Researcher: The target is a YlbF family regulator from Bacillales, with this sequence: MRPKPNMDEIREKTEELCQLILDQEAFPKLRAMITDFYADEAAMSLYNETLEKQRALQQKQQQGYQLTREEINIFEEAREKIYLNPVSRDYLYGSQELDAIQDLVIKYVLKTIELERIPMEEDLEDQGCGCGGGGSCGCGGH

The starting design is a 75-residue minibinder: MSLSEIIALKKRLMEEAEEQFESLMKNYLKQVEEAGGEDYDEDDIEANKRVIEDSAFWNQTAVRPEIYQKLMALQ

Computed backbone of the complex, before any changes:
Amino acid sequence: MRPKPNMDEIREKTEELCQLILDQEAFPKLRAMITDFYADEAAMSLYNETLEKQRALQQKQQQGYQLTREEINIFEEAREKIYLNPVSRDYLYGSQELDAIQDLVIKYVLKTIELERIPMEEDLEDQGCGCGGGGSCGCGGH
Amino acid sequence: MSLSEIIALKKRLMEEAEEQFESLMKNYLKQVEEAGGEDYDEDDIEANKRVIEDSAFWNQTAVRPEIYQKLMALQ
Repeated sequence: MRPKPNMDEIREKTEELCQLILDQEAFPKLRAMITDFYADEAAMSLYNETLEKQRALQQKQQQGYQLTREEINIFEEAREKIYLNPVSRDYLYGSQELDAIQDLVIKYVLKTIELERIPMEEDLEDQGCGCGGGGSCGCGGH
Repeated sequence: MSLSEIIALKKRLMEEAEEQFESLMKNYLKQVEEAGGEDYDEDDIEANKRVIEDSAFWNQTAVRPEIYQKLMALQ
């Protein structure tokens, strides 16, 4: 006969995990950082303008151009404005923290299936660039 | 678009941002090596590397608003 896991038990425990996430004192605060950003046209405009500048520089680098100090300074000034705006700054922080919860849960499940045991802390360590965390991609601003 | 498709899209977009970073950094470091350093001072090299590192971060950061909109559209 084909083996089948008890999905009802797995669902029950998963719902308990989701409730623990909702129960974190930080959770509504982190969510507010996200929703406040999407409701703030000035913060979103600043963020989008900076992203456009970054993409323009990225295109030049893809074409093999070395960026001038002036081009880099213009981008860095736009980036600084994002960190000076508390709504956009908090968005970057809140989104990173919420992604960390997802990453932790996903890593535990994937490693449990792979290792056929509950992973230890060292089993969860990234070995390079990972999704959501951006290891070697210089994700210092997470 | 289904929930499963949105999850797969997020994974793909994050992977694309990482691949772009790796390509940009590899090509830039090769360019610097081939130039022998005379055209590139050390401060300019570090500033250009920092922009490449930032590009991966900003590309990944752009993924979240796109995914958020798709999740809201499921309702």

Where does it sit?

Modeller: Binder helix 2 lies across a largely helical surface that includes target Tyr38, Tyr47, Phe75, Arg79 and Leu92. Helix 1 reaches the target loop from Gly64 to Leu67, and also target Asp99. Nothing here is measured: the structures and all changes in binding are computed predictions.

Researcher: What does the binder substitution Glu53Arg do in helix 2?

Modeller: Predicted binding is much weaker than for the starting design, which remains the baseline. Glu53 has no stable target contact, and the mutant cannot be placed reliably, so the contacts do not explain the cost of this charge reversal.

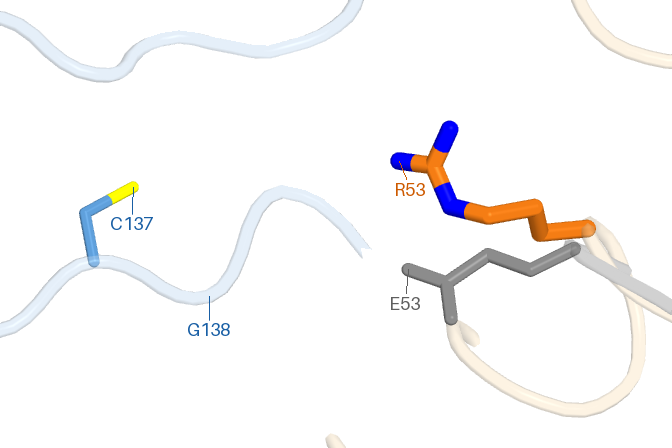
Glu53Arg, with the old side chain in gray, the new one in orange, and target Cys137 and Gly138 in blue. Only one of the repeated predictions is pictured each time, with dashes for its possible hydrogen bonds; only those that persist from model to model count as bonds in the text.

Researcher: And Glu18Ser, in helix 1?

Modeller: Predicted binding is about the same. Glutamate rests against target Cys137, while the shorter serine only grazes Cys137 and Gly138. That contact with the target's glycine-rich tail seems to contribute little. The baseline keeps Glu18.

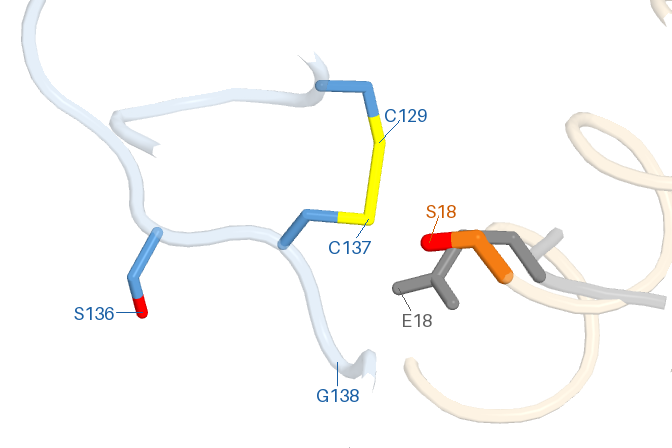
Glu18Ser with target Cys129, Ser136, Cys137 and Gly138.

Researcher: What about Phe57Trp, in helix 2?

Modeller: It weakens predicted binding and is dropped. Phenylalanine lies against target Leu92 and Gly141. The larger tryptophan ring may fit that space poorly, though the mutant's placement is too uncertain to show its contacts.

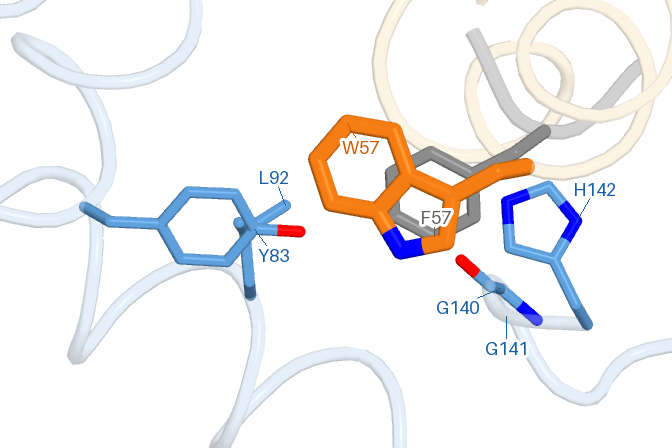
Phe57Trp with target Tyr83, Leu92 and Gly141.

Researcher: How does Phe57Arg compare with the baseline?

Modeller: Predicted binding is much weaker, and no dependable bound arrangement emerges. A flexible, charged side chain is probably a poor replacement for a nonpolar ring beside target Leu92. Phe57 stays.

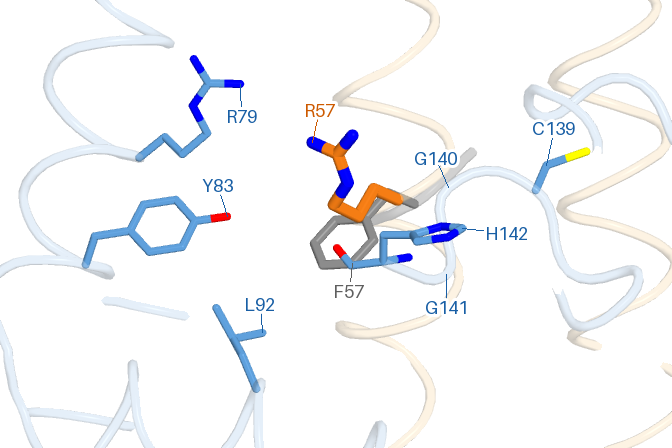
Phe57Arg with target Arg79, Tyr83, Leu92 and Gly141.

Researcher: What happens with Asp54Glu, also in helix 2?

Modeller: Predicted binding is stronger, and this mutant becomes the baseline. Aspartate touches target Phe75 and forms a salt bridge with target Arg79. Glutamate keeps the bridge and now lies against Arg79 rather than Phe75. Its extra methylene plausibly lets the same negative charge meet the arginine at a more comfortable angle.

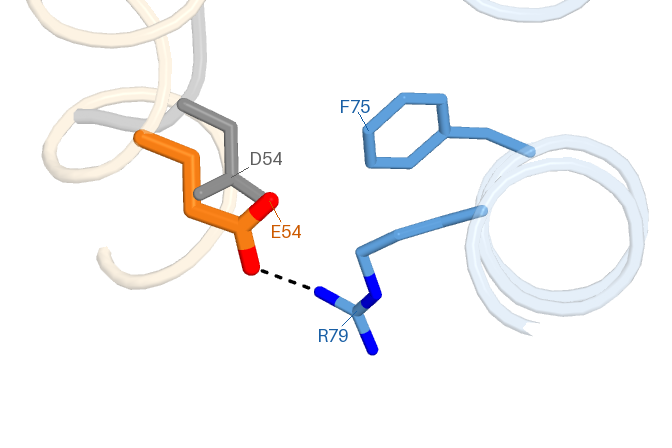
Asp54Glu with target Phe75 and Arg79.

Researcher: On that baseline, what does Phe57Gln do?

Modeller: It makes predicted binding much weaker, so Phe57 is retained. The ring contacts target Leu92 in the baseline, whereas the glutamine mutant has no reliable placement. With larger, charged and neutral polar replacements all faring worse, the position appears to favor both the size and the nonpolar character of phenylalanine.

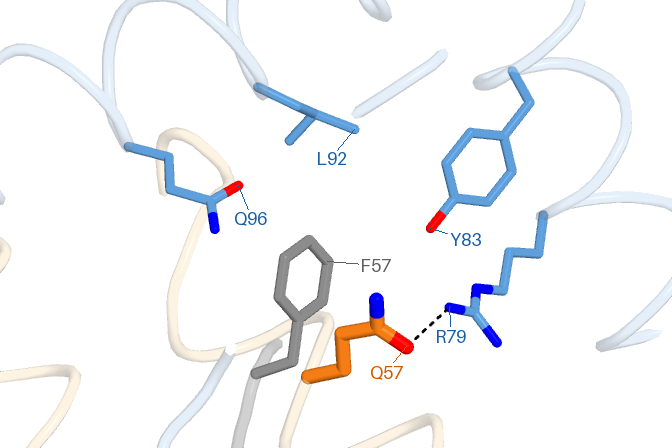
Phe57Gln with target Arg79, Tyr83, Leu92 and Gln96.

Researcher: And Glu54Lys?

Modeller: Predicted binding is far weaker. The mutant's contacts are uncertain, but lysine cannot replace glutamate in a salt bridge with target Arg79, and the two positive charges would be expected to repel. Glu54 stays.

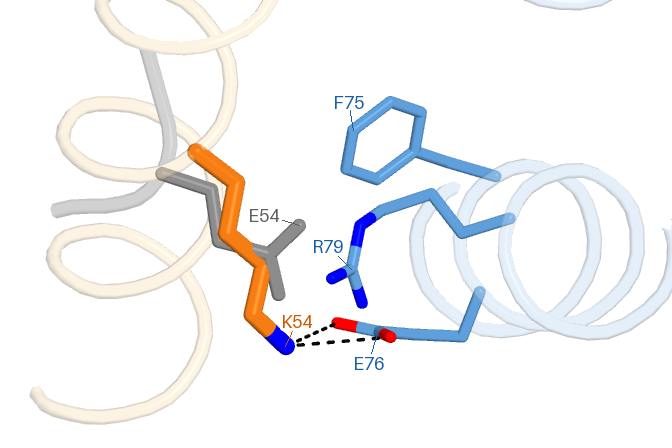
Glu54Lys with target Phe75, Glu76 and Arg79.

Researcher: What does Gln31Arg do in helix 1?

Modeller: It leaves predicted binding essentially unchanged and is not adopted. Glutamine touches target Gly64 and hydrogen bonds to its backbone. Arginine keeps the touch without the bond, suggesting that this bond is dispensable.

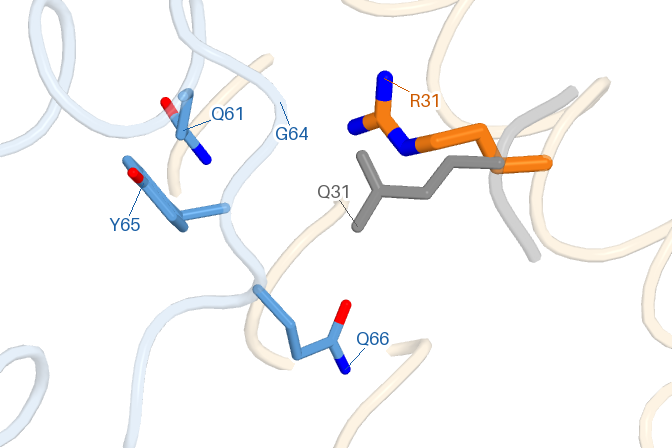
Gln31Arg with target Gln61, Gly64, Tyr65 and Gln66.

Researcher: How about Asn48Ser, in helix 2?

Modeller: Predicted binding is much weaker, so Asn48 stays. Asparagine nestles against target Gln66 and Leu67, hydrogen bonds to the Leu67 backbone, and shares a backbone-mediated hydrogen bond with target Gln61. Serine only brushes target Gln61 and Ile72. The binder shifts, and its Tyr28 loses both packing and a hydrogen bond with target Gln66. Serine seems too short to secure this loop.

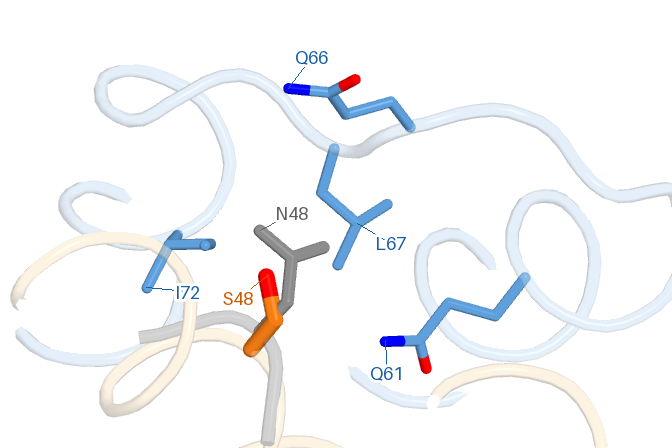
Asn48Ser with target Gln61, Gln66, Leu67 and Ile72.

Researcher: And Asn48His?

Modeller: There is little change in predicted binding. Histidine preserves asparagine's contacts, adds hydrogen bonds to target Gln61 and Gln66, and leans on Gln61. Elsewhere, binder Trp58 gains contact with target Leu92, while binder Ile52 loses target Gln61. Reaching the Leu67 backbone may matter more than adding bonds around it. The baseline keeps asparagine.

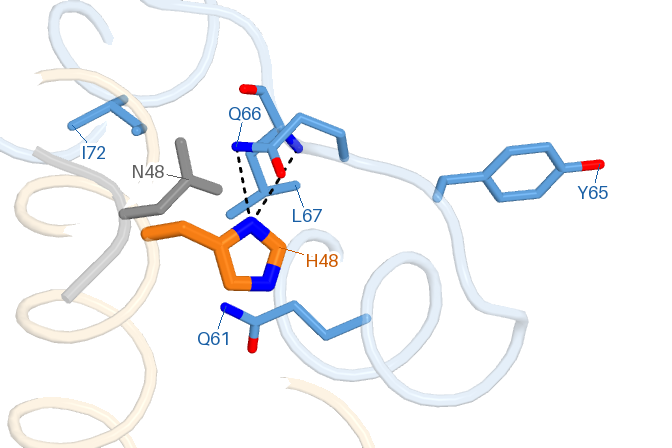
Asn48His with target Gln61, Gln66 and Leu67.

Researcher: What comes of Gln60Lys, in helix 2?

Modeller: Predicted binding is stronger, and Lys60 joins Glu54 in the baseline. Neither glutamine nor lysine holds a persistent target contact, so the contacts leave this gain unexplained. A longer-range effect of the added charge is one possibility.

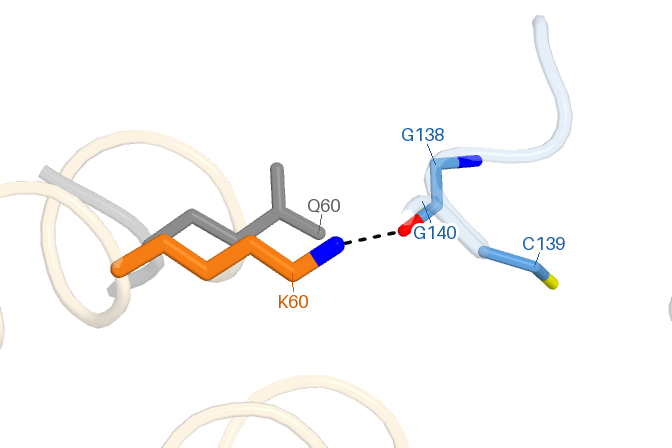
Gln60Lys with target Gly138, Cys139 and Gly140.

Researcher: What about Arg64Ile, a turn further along?

Modeller: Predicted binding holds about level. Isoleucine keeps arginine's contact with target Ser95 but gives up the salt bridge to target Asp99, while binder Ser55 gains a hydrogen bond to target Gln54. The bridge may be worth little, or its loss may be offset. Arg64 remains.

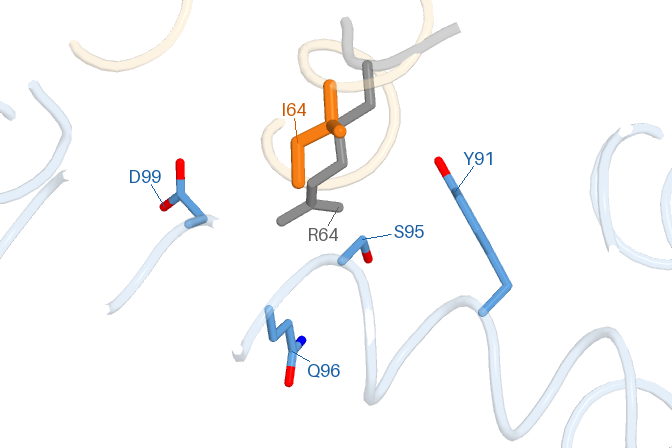
Arg64Ile with target Tyr91, Ser95, Gln96 and Asp99.

Researcher: And Asn59Arg, in the same helix?

Modeller: The mutant roughly matches the baseline in predicted binding and is not carried forward. Asparagine's hydrogen bond to target Gln58 gives way to a glancing contact, and binder Thr61 picks up target Leu92. That hydrogen bond does not appear essential.

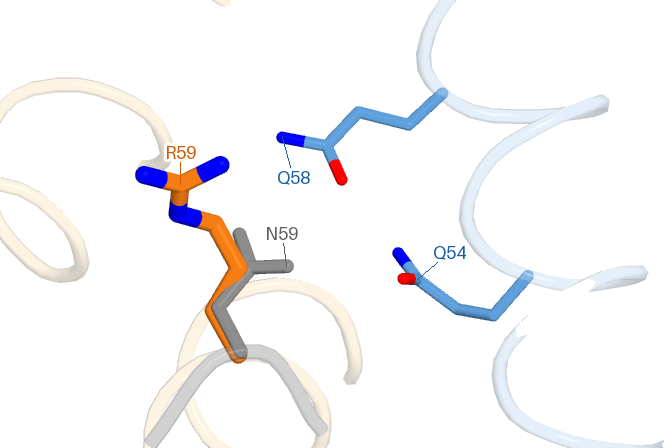
Asn59Arg with target Gln54 and Gln58.

Researcher: What does Glu15Asn do in helix 1?

Modeller: It makes no appreciable difference to predicted binding. Neither side chain engages the target consistently, which fits the indifference to this charge, although binder Gln20 stops packing against target Gln58. Glu15 stays.

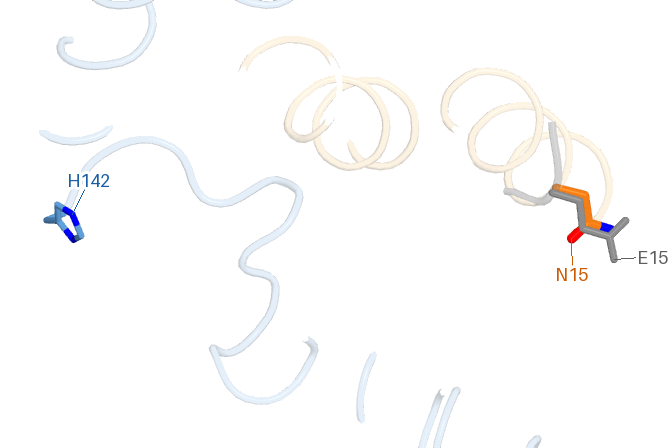
Glu15Asn with target His142.

Researcher: How does Asn48Ser fare now that the baseline carries Lys60?

Modeller: Predicted binding is weaker, and Asn48 is kept again. Here serine retains the backbone-mediated bond with target Gln61 and hydrogen bonds to target Gln66, but loses target Leu67. Binder Arg50 gains a salt bridge to target Glu76 and binder Ser55 settles against target Gln54, while binder Tyr28 and Trp58 lose packing against target Gln66 and Leu51, respectively. Both serine mutants lack the Leu67 contacts that asparagine and histidine share, which points to these as the important ones.

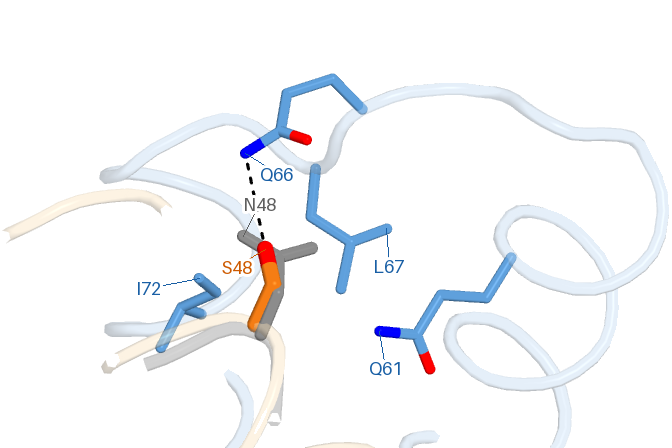
Asn48Ser with target Gln61, Gln66, Leu67 and Ile72.

Researcher: What about Gln31Tyr?

Modeller: It gives weaker predicted binding and is set aside. Tyrosine still touches target Gly64 but loses the hydrogen bond to its backbone. Arginine loses that bond without penalty, so the likelier cause is that a bulky, rigid ring suits this loop less than a flexible side chain does.

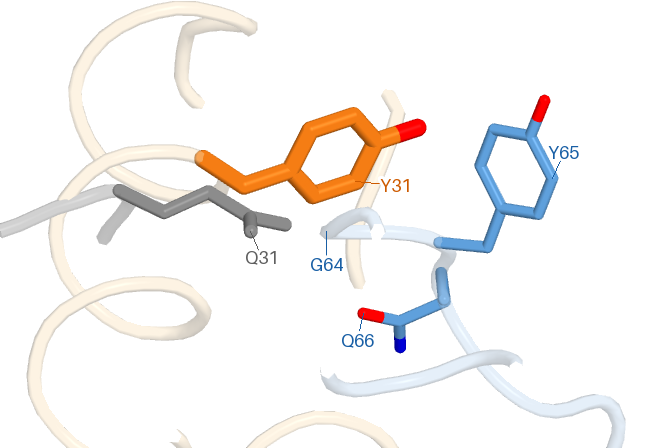
Gln31Tyr with target Gly64, Tyr65 and Gln66.

Researcher: And Pro65Lys, in helix 2?

Modeller: Predicted binding is much stronger, and Lys65 enters the baseline. Proline only skims target Tyr38, Tyr47 and Tyr91, whereas lysine lies against Tyr38 and Tyr47. Binder Tyr68 gains contact with target Ile34, and binder Gln69 with target Tyr38. In exchange, binder Gln20 and Trp58 lose packing against target Gln58 and Leu51, respectively, and binder Thr61 loses its backbone hydrogen bond to target Tyr47.

Lysine's long hydrocarbon stem suits aromatic faces, and removing proline, which interrupts helical hydrogen bonding, may help the following turn settle onto the target. This mutant cannot separate the two effects.

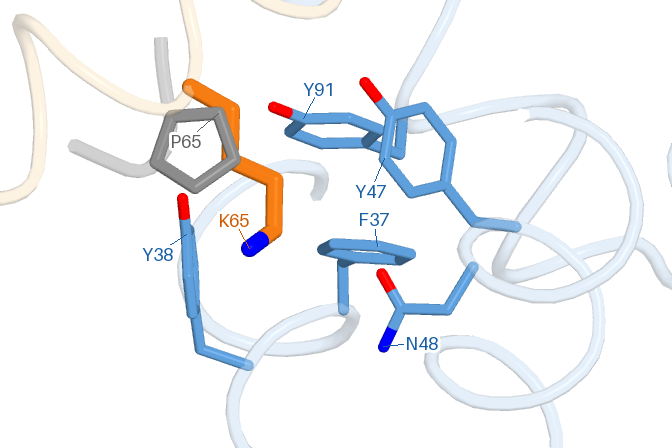
Pro65Lys with target Phe37, Tyr38, Tyr47 and Tyr91.

Researcher: What does Glu18Asp do?

Modeller: Predicted binding scarcely moves, and Glu18 stays. Glutamate makes only faint contact with target Cys131, and the shorter aspartate has no lasting partner. Binder Thr61 gains hydrogen bonding to target Tyr47 and contact with target Leu92, with no evident benefit. As with serine, position 18 looks tolerant.

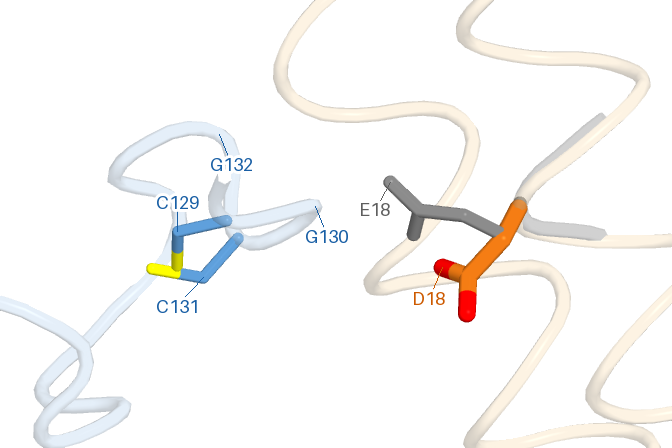
Glu18Asp with target Cys129, Gly130, Cys131 and Gly132.

Researcher: How about Tyr68Gln, in helix 2?

Modeller: Predicted binding is comparable to the baseline, which keeps Tyr68. The ring rests on target Ile34 and Tyr38. Glutamine instead hydrogen bonds to target Tyr38, Tyr91 and Ser95 and lies against Tyr91. Binder Val51 and Lys65 gain contact with target Gln61 and Phe37, respectively, while binder Trp58 loses target Phe75. Polar contacts apparently can stand in for ring packing here.

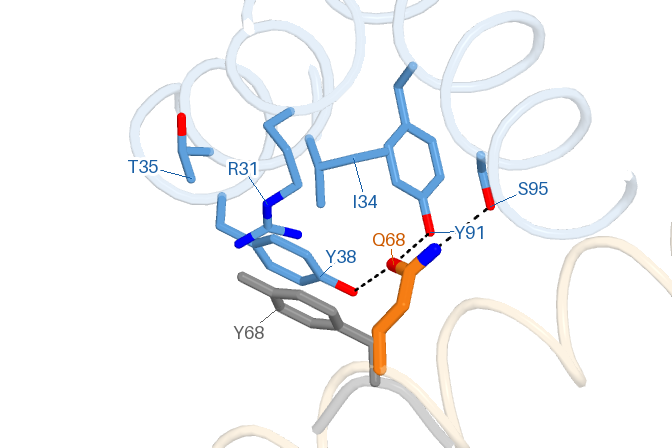
Tyr68Gln with target Ile34, Tyr38, Tyr91 and Ser95.

Researcher: Which design is best overall?

Modeller: The one carrying Asp54Glu, Gln60Lys and Pro65Lys, whose predicted binding is much stronger than the starting design's and whose interface is modelled with confidence. Its sequence is: MSLSEIIALKKRLMEEAEEQFESLMKNYLKQVEEAGGEDYDEDDIEANKRVIEESAFWNKTAVRKEIYQKLMALQ

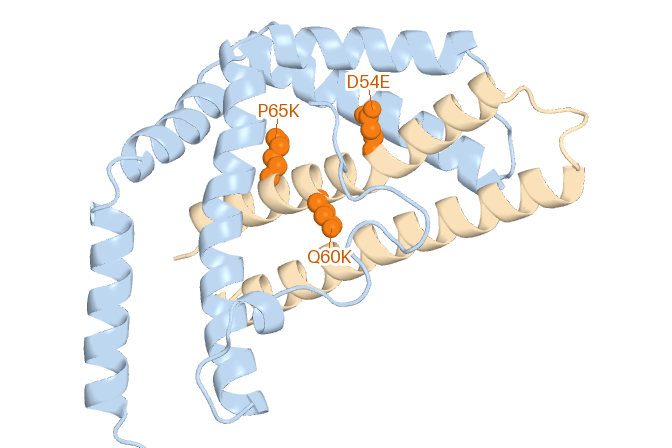
The whole final complex, with the target in pale blue, the binder in pale orange, and the side chains that differ from the start as orange spheres.

Researcher: So what does this target want from a binder?

Modeller: The predictions favor an interface carried mainly by helix 2. Binder position 48 needs a polar side chain that reaches the target Leu67 backbone, as asparagine and histidine do. Position 54 favors an acid facing target Arg79, with glutamate ahead of aspartate. Phenylalanine is the best residue tried at 57, and lysine is far better than proline at 65, beside target Tyr38 and Tyr47. Lysine is also favored at 60, for reasons the contacts do not reveal. Binder Val51 and Trp58 make extensive nonpolar contacts, but no substitution tests them.

The predictions disfavor serine at binder position 48, arginine at 53, lysine at 54, tyrosine at 31, and tryptophan, arginine or glutamine at 57. Positions 15, 18, 59, 64 and 68 tolerate the substitutions tried, even where a hydrogen bond or salt bridge comes or goes, so an added polar contact alone is a poor guide to stronger predicted binding.